Student: The target is the YCII-related domain-containing protein from Pseudomonadota, and the binder is an antibody Fv, with each chain numbered sequentially from its first residue.
Target sequence: MKYYLCKYIPPRADFLPTMSSDERTWMQQHGAYMDDLLEKGVIVAHGPVMDPAGGYGVSLYQIADDGDIAAYTSQDPIVKNGAGHYEHYPMLQLHSRG
Starting design, heavy and light: VH: EVQLQESGPSLVKPSQTLSLTCSVTGDSSTSKYISWIRKFPGNKLEYMGYIAYYDETYYHPSLKSRISITRDTSKNQHYLQLSSVTTEDTATYYCANGALQYWGEGTLVTVSA VL: DIVLTQSPATLSVTPGDSVSLSCRASQSVSSFLHWYQQKSHESPRLLIKYASTRVSGIPSRFSGSGSGTDFTLSINSVETEDFGMYFCQQDLEAPETFGGGTKLEIK

In silico complex, binder last:
Amino acid sequence: MKYYLCKYIPPRADFLPTMSSDERTWMQQHGAYMDDLLEKGVIVAHGPVMDPAGGYGVSLYQIADDGDIAAYTSQDPIVKNGAGHYEHYPMLQLHSRG
Amino acid sequence: EVQLQESGPSLVKPSQTLSLTCSVTGDSSTSKYISWIRKFPGNKLEYMGYIAYYDETYYHPSLKSRISITRDTSKNQHYLQLSSVTTEDTATYYCANGALQYWGEGTLVTVSA
Amino acid sequence: DIVLTQSPATLSVTPGDSVSLSCRASQSVSSFLHWYQQKSHESPRLLIKYASTRVSGIPSRFSGSGSGTDFTLSINSVETEDFGMYFCQQDLEAPETFGGGTKLEIK
């Protein structure tokens, strides 16, 4: 297994308070995608981070050694609709309550 | 208003490389994530692959040895190359955004001797 | 790969009829199932995203339902402009896949 911290970066610093109706729909589907990955055990946790410089999302991945982290994050509906992007940070290990 | 337009030769000989360009106008976020799809005779659609943010690429496993998707961000252009083509690669080729909501007009490529 | 099976392959109707098109997935795609219309010599047009959300500008006579493996596109009172091909598409798991299509034609 290999592990990643993935950071979803919104398209603008004030994204959450200024979302259009389309962007709210994409955020809802982003949540559904994250929940599906959580159910499958691909991620062990996810959630929004409140940062005064601009909010962002985090998710903690555990994938097969030959897996491609970008394949998972590029399938996120919010990325596919052009509303932000991901940064991927390899992790040495990941401990969770399971 | 987002617009995508495919361009390139309509006829390619077997064993050559098929090369197409997708030009994107009207929205810079769309040009950061472009998918390629083809439609075979008989109405079968195949998702070929994408190039996304930071040049992350995905290629359909059946095409992985022959396909290359690249872009030039200064021109808002994306490129599809498919090497060693056969008559089975005859299809209408489309570019689209990541969510497959905005599509180009498509371009028919015939592979024939 | 997730196989999407559309039925029927061809549906012949008179304008004003109401119809339902089926798409079945070989494994669950949750709600990650989308519907497209394609008329002759045109590119695909997204009608319904995420099983049931109608895209802005799509007439209200189009609706989608289902989740998991069984999905339906409904057209209430077909109009002459609706004839053409209809495809479902999933993007939960790579590679993204399309159904074989349903041809909606005038009787």
């Amino acid at each position: 297994m290999k592990y990643y911290l993935c950071k979803y970066i919104p398209p603008r610093a004030d994204f959450l308070p200024t979302m259009s109706s389309d962007e709210r729909t994409w955020m809802q589907q982003h949540g559904a995608y994250m929940d599906d990955l959580l159910e499958k055990g691909v991620i062990v946790a996810h959630g929004p981070v409140m940062d005064p410089a601009g909010g962002y999302g985090v998710s903690l991945y555990q994938i097969a050694d030959d897996g491609d982290i970008a394949a998972y994050t590029s399938q996120d509906p919010i990325v596919k609709n052009g509303a932000g992007h991901y940064e991927h940070y390899p992790m040495l290990q990941l401990h969770s309550r399971g | 208003e987002v617009q995508l337009q495919e361009s390139g030769p309509s006829l390619v000989k077997p064993s050559q490389t098929l090369s197409l360009t997708c030009s994107v106008t009207g929205d810079s976020s769309t040009s950061k994530y472009i998918s390629w799809i083809r439609k075979f005779p008989g109405n079968k659609l195949e998702y070929m692959g994408y190039i996304a943010y930071y040049d992350e690429t995905y290629y359909h496993p059946s095409l992985k040895s022959r396909i290359s998707i690249t872009r030039d961000t200064s021109k808002n252009q994306h490129y599809l190359q498919l090497s060693s083509v056969t008559t089975e690669d005859t299809a209408t080729y489309y570019c689209a955004n990541g969510a497959l909501q905005y599509w180009g007009e498509g371009t028919l490529v015939t592979v024939s001797a | 790969d997730i196989v999407l099976t559309q039925s029927p392959a061809t549906l012949s109707v008179t304008p004003g009829d109401s119809v339902s098109l089926s798409c079945r997935a070989s494994q669950s795609v949750s709600s990650f199932l989308h519907w497209y219309q394609q008329k002759s010599h045109e590119s695909p047009r997204l009608l319904i995203k995420y099983a049931s959300t109608r895209v802005s500008g799509i007439p209200s006579r189009f609706s989608g339902s289902g989740s998991g493996t069984d999905f339906t596109l409904s057209i209430n009172s077909v109009e002459t402009e609706d004839f053409g091909m209809y495809f479902c598409q999933q993007d939960l798991e790579a590679p993204e896949t399309f159904g074989g299509g349903t041809k909606l034609e005038i009787k």
Tutor: Read every structure and every binding effect here as a computed prediction, not a measurement.

Student: The first mutant carries heavy Y33F, in CDR-H1. What happens?
Tutor: It is predicted to destabilize the complex, so the starting design remains the parent. Heavy Y33 hydrogen-bonds to the backbone of target S74 and packs against S74, V79 and K80. Phenylalanine keeps the ring but has no hydroxyl, so the likely cost is that hydrogen bond. The model doesn't place F33 reliably, so its own contacts can't be read.

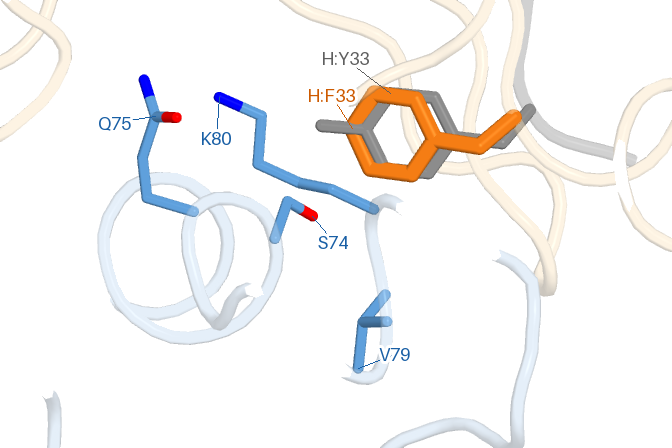
Close-up of heavy Y33F, with the old side chain in gray, the new one in orange and target residues S74, Q75, V79 and K80 in blue. Here and below, any dashes link polar atoms that lie close in one sampled model; the text counts only contacts that most of the models share.

Student: Next, two mutations together: heavy Y53N in CDR-H2 and light D91E in CDR-L3.
Tutor: The predicted effect is strongly negative, and the parent stays. Heavy Y53 packs on target V79 and H85. Light D91 makes a salt bridge with K80, and its backbone hydrogen-bonds to Q75. Asparagine gives up an aromatic ring, which may matter beside V79 and H85. Glutamate keeps the charge but is longer. Neither new residue is placed with confidence, and the pair can't be split into separate effects.

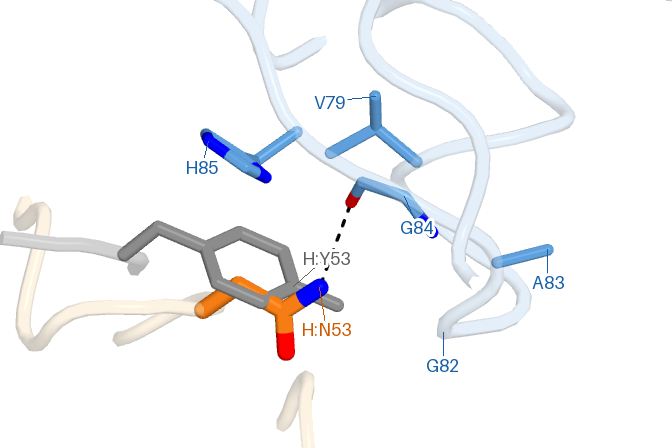
Close-up of heavy Y53N near target residues V79, G82, A83, G84 and H85.

Student: Now heavy G98E with heavy A99D, both in CDR-H3. Target K80 is close by, so would acids help?
Tutor: No, this mutant is predicted to destabilize the complex strongly, and the parent is kept. Heavy G98 only just reaches K80, while A99 shares a backbone-to-backbone hydrogen bond with K80 and packs on N81. The opposite charges might look attractive, but both new side chains are much larger than the ones they replace, and crowding is a plausible cause. The modelled positions of E98 and D99 are too uncertain to show more.

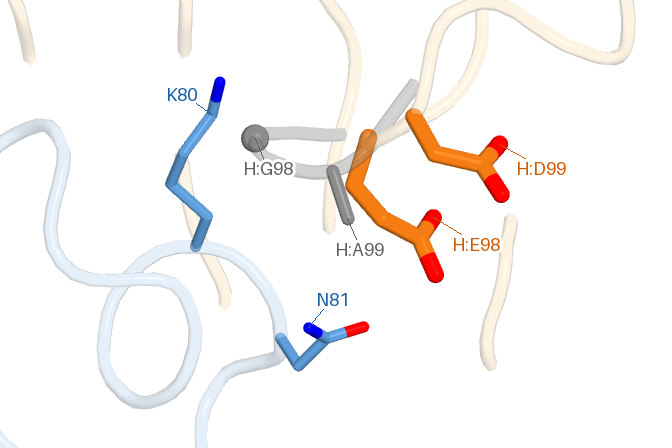
Close-up of heavy G98E and heavy A99D near target residues K80 and N81.

Student: What about heavy S29K, in CDR-H1?
Tutor: The predicted effect is essentially neutral, so the parent doesn't change. Heavy S29 has only a marginal contact with target G82, and K29 has the same. With so little contact at stake, a polar side chain of either size seems to be tolerated.

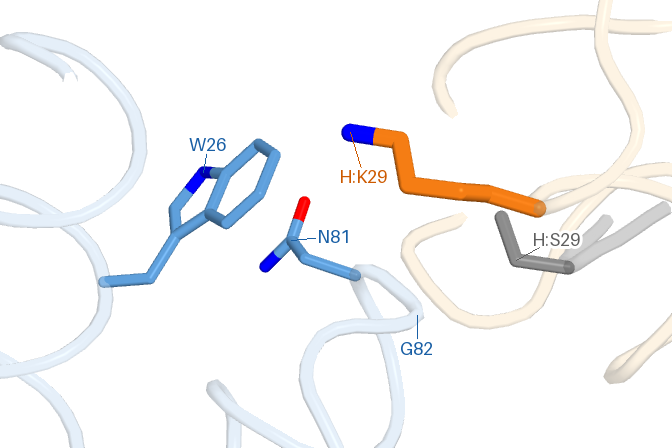
Close-up of heavy S29K near target residues W26, N81 and G82.

Student: And leucine at the same position, heavy S29L?
Tutor: That one is predicted to destabilize the complex, and the parent stays. L29 touches G82 as lightly as serine does. Elsewhere, the backbone hydrogen bond to target K80 passes from heavy A99 to heavy G98. The contacts don't clearly explain the loss. Since lysine is neutral here, leucine's greasy character at a barely buried spot may be the problem.

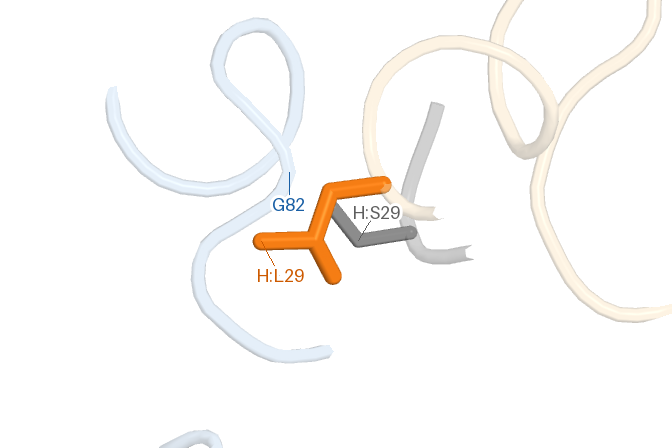
Close-up of heavy S29L near target residue G82.

Student: Heavy G98A is a tiny change in CDR-H3. Does it register?
Tutor: Yes, the predicted effect is strongly negative, and the parent is retained. Alanine adds just one methyl group, yet the model no longer places the residue confidently against target K80. Because this mutation stands alone, the effect belongs to position 98. Glycine's small size is probably what the site needs, which would also fit the poor prediction for the mutant containing G98E.

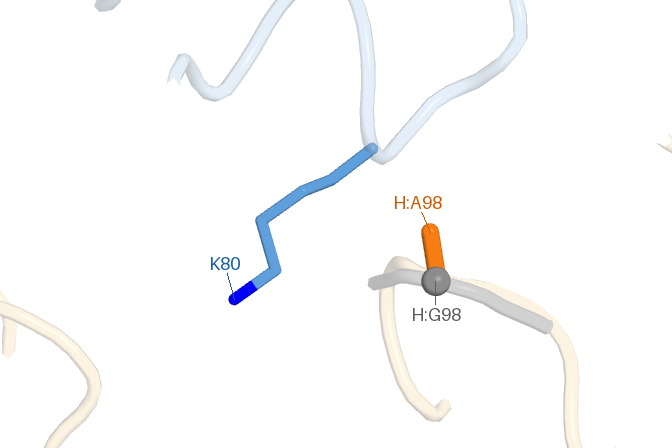
Close-up of heavy G98A, laid onto the earlier design's pose, near target residue K80.

Student: Then heavy Y53F in CDR-H2, combined with light E93T in CDR-L3.
Tutor: This mutant is predicted to destabilize the complex, and the parent stands. Heavy Y53 packs on target V79 and H85, and light E93 forms a salt bridge with K40. Threonine has no charge, so it can't keep that salt bridge, whereas phenylalanine loses only a hydroxyl. The lost charge could account for the drop, but the two mutations arrive together and neither new residue is placed reliably.

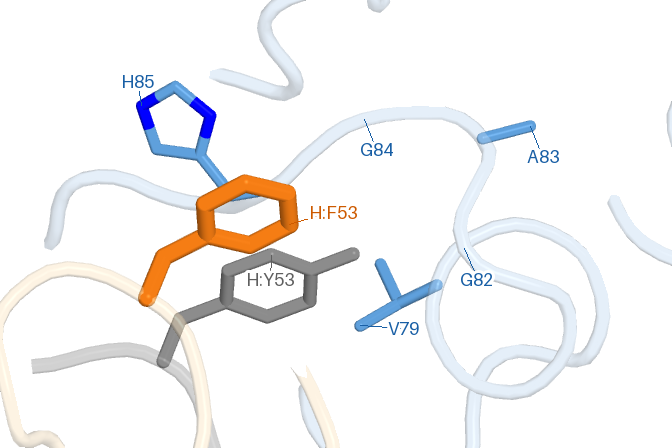
Close-up of heavy Y53F near target residues V79, G82, A83, G84 and H85.

Student: Another pair: heavy T30A in CDR-H1 and light A94L in CDR-L3.
Tutor: The predicted effect is positive, and this mutant becomes the new parent. Heavy position 30 has no steady target contact before or after. Light A94 has none either, but L94 packs on target A71 and Q75. Heavy Y33 also gains a hydrogen bond to Q75, and the backbone of heavy G98 gains one to K80. Leucine's larger nonpolar surface is a reasonable explanation, though T30A was not tested separately.

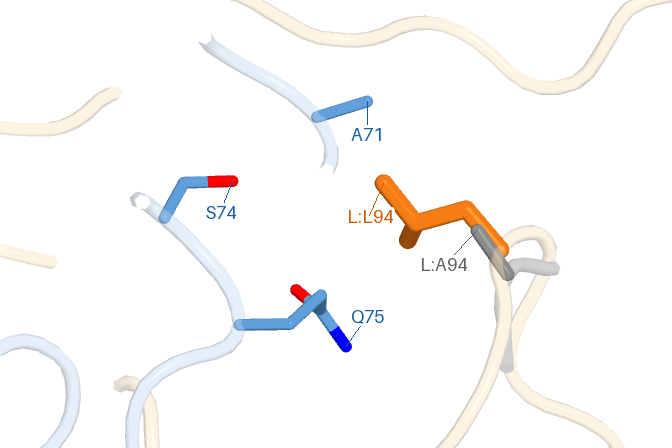
Close-up of light A94L near target residues A71, S74 and Q75.

Student: On that new parent, light S30Y in CDR-L1?
Tutor: It is predicted to destabilize the complex strongly, so the parent is unchanged. Light S30 sits at the margin, just grazing target D36. Tyrosine is far bulkier, and the model can't settle where it goes. Crowding is the likeliest reading, though the contacts don't prove it.

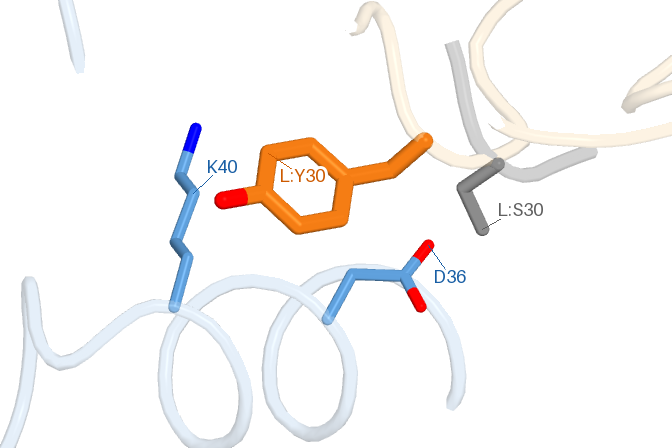
Close-up of light S30Y near target residues D36 and K40.

Student: Next are light L92Y and light L94A, both in CDR-L3. The second restores the original residue.
Tutor: The predicted effect is strongly negative, and the parent, with L94, is kept. Light L92 packs on target Y33 and D36, and L94 on A71 and Q75. Alanine has much less nonpolar surface than leucine, and tyrosine brings a bulkier, more polar side chain to position 92. Either change could hurt, and the pair doesn't say which one dominates. Neither replacement has a dependable position.

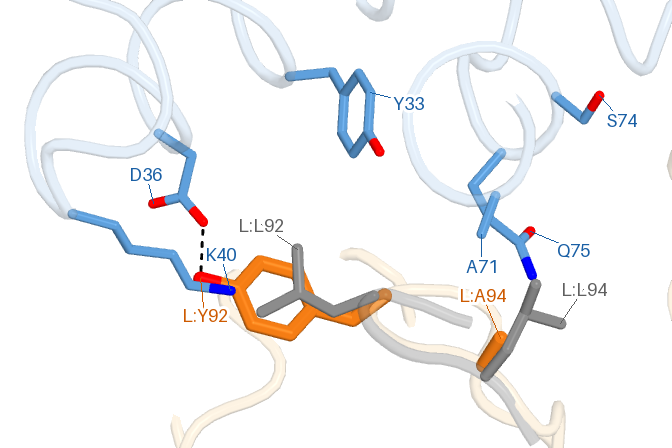
Close-up of light L92Y and light L94A near target residues Y33, D36, K40, A71, S74 and Q75.

Student: Now heavy Y53V with light S30W.
Tutor: A large destabilization is predicted, and the parent remains. This time the contacts are readable. V53 still packs on target H85, W30 packs on D36 and K40, and heavy K32 newly packs on G82. Against that, light F32 loses its packing on P77. So added contact at light position 30 does not bring a better prediction. Valine's lack of an aromatic ring may contribute, but the two mutations can't be separated.

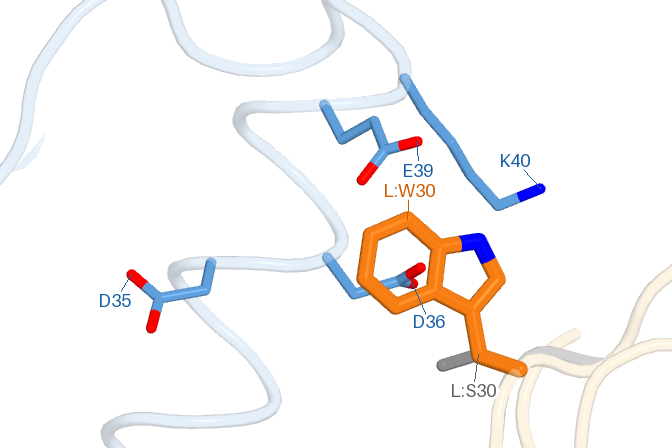
Close-up of light S30W near target residues D35, D36, E39 and K40.

Student: Light E93V comes alone. What does it do?
Tutor: It is predicted to destabilize the complex, and the parent holds. Light E93 has a salt bridge with target K40, while V93 has no steady contact with the target. Valine carries no charge, so losing that attraction is the natural inference. This single mutation makes it more plausible that E93T contributed to the earlier paired loss, without proving it.

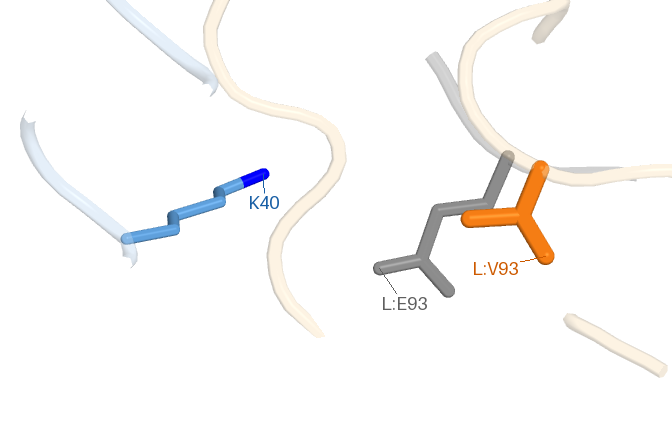
Close-up of light E93V near target residue K40.

Student: Heavy Y54K in CDR-H2 swaps an aromatic residue for a charged one.
Tutor: The predicted effect is positive, and the K54 mutant becomes the parent. Oddly, heavy Y54 packs on target H85, while K54 has no steady contact at all. The contacts therefore don't explain the gain; they show only that this packing is dispensable in the model.

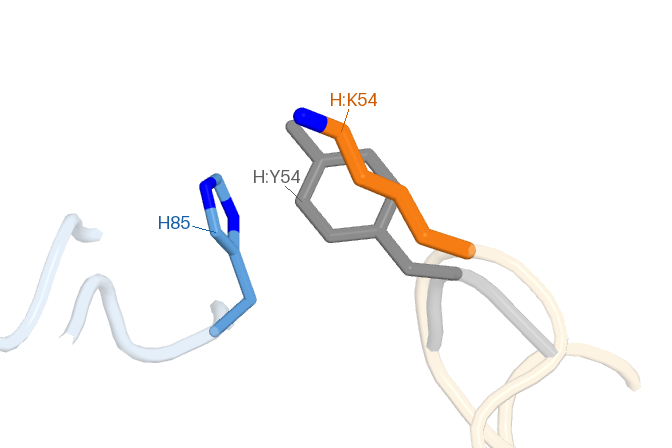
Close-up of heavy Y54K near target residue H85.

Student: With K54 in place, take heavy Y53K and light L94R.
Tutor: This mutant is predicted to be strongly destabilized, and the parent stays. Heavy Y53 both packs on and hydrogen-bonds to target H85; K53 keeps only the packing. Light R94 still packs on A71 and Q75 and adds hydrogen bonds to S74 and Q75. However, heavy Y33 and light E96 each lose a hydrogen bond to Q75. The new polar contacts may simply not repay what is lost, and the blame can't be divided between the two mutations.

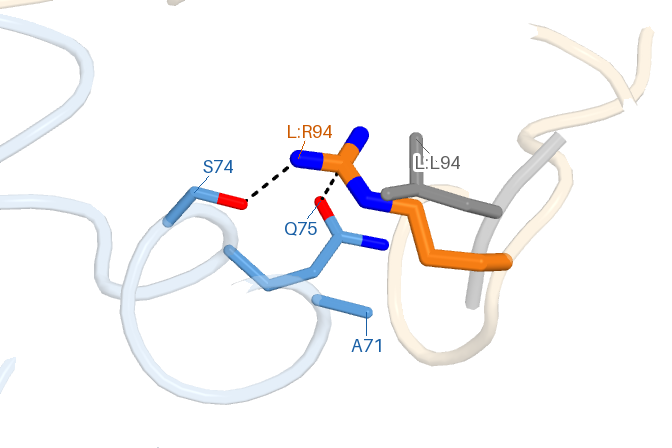
Close-up of light L94R near target residues A71, S74 and Q75.

Student: Heavy E56R, also in CDR-H2, reverses a charge.
Tutor: It is predicted to stabilize the complex, and it becomes the parent. Heavy E56 only packs on target A70. R56 keeps that contact, packs on H88, and hydrogen-bonds to H88 and to the backbone of Y86. Around it, heavy Y53 gains a hydrogen bond to E87, and heavy K54 gains a salt bridge with E87. A long, positively charged side chain plausibly suits this polar strand, which includes an acid.

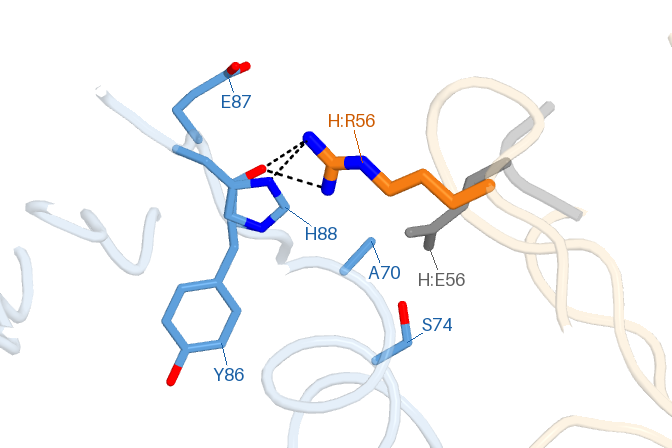
Close-up of heavy E56R near target residues A70, S74, Y86, E87 and H88.

Student: And light L92H together with light L94Y?
Tutor: The predicted effect is strongly negative, so the R56 parent is kept. Both leucines lose out to more polar, ring-bearing side chains, at the sites where L92 packs on target Y33 and D36 and L94 on A71 and Q75. Losing flexible nonpolar surface may be the cause, but the new residues aren't placed confidently and their effects stay entangled.

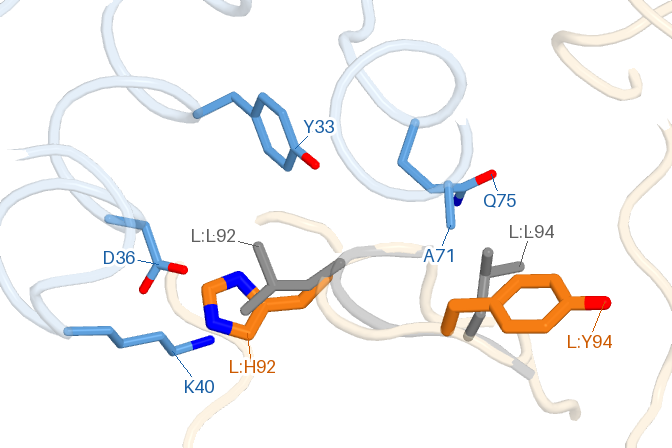
Close-up of light L92H and light L94Y, laid onto the earlier design's pose, near target residues Y33, D36, K40, A71 and Q75.

Student: Which design is the overall best, then?
Tutor: It is the last parent, carrying heavy T30A/Y54K/E56R and light A94L. It is predicted to be far more stable in complex than the starting design.
Final design, heavy and light: VH: EVQLQESGPSLVKPSQTLSLTCSVTGDSSASKYISWIRKFPGNKLEYMGYIAYKDRTYYHPSLKSRISITRDTSKNQHYLQLSSVTTEDTATYYCANGALQYWGEGTLVTVSA VL: DIVLTQSPATLSVTPGDSVSLSCRASQSVSSFLHWYQQKSHESPRLLIKYASTRVSGIPSRFSGSGSGTDFTLSINSVETEDFGMYFCQQDLELPETFGGGTKLEIK

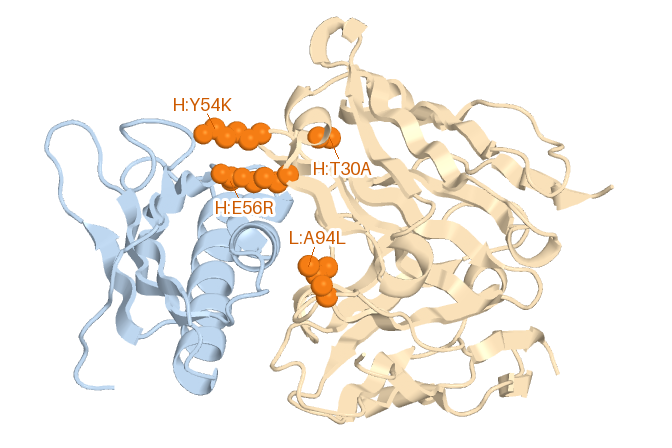
The whole final complex, with the target in pale blue, the binder in pale orange and the side chains that differ from the start as orange spheres.

Student: So what does this target want from a binder?
Tutor: The predictions favor a heavy chain that keeps tyrosine at 33, where the hydroxyl bonds to the backbone of target S74, and glycine at 98, where even alanine is predicted to be costly. They favor arginine at 56, reaching Y86 and H88, and lysine at 54, which pairs with E87 once R56 is present. Tyrosine looks best at 53: asparagine, phenylalanine, valine and lysine all do worse, though always alongside another mutation.

On the light chain, an acid at 93 suits target K40. D91 and E96 both form salt bridges with K80, but D91 was changed only in a pair and E96 never. Leucine at 94 fits the patch around A71 and Q75, and leucine at 92 packs on Y33 and D36; the support for both comes from paired mutations.

What to avoid: bulk at heavy 98, large aromatics at light 30, a greasy side chain at heavy 29, and loss of the charge at light 93. New contacts alone are also a poor guide, since light W30 and R94 both gain some in mutants with strongly negative predictions.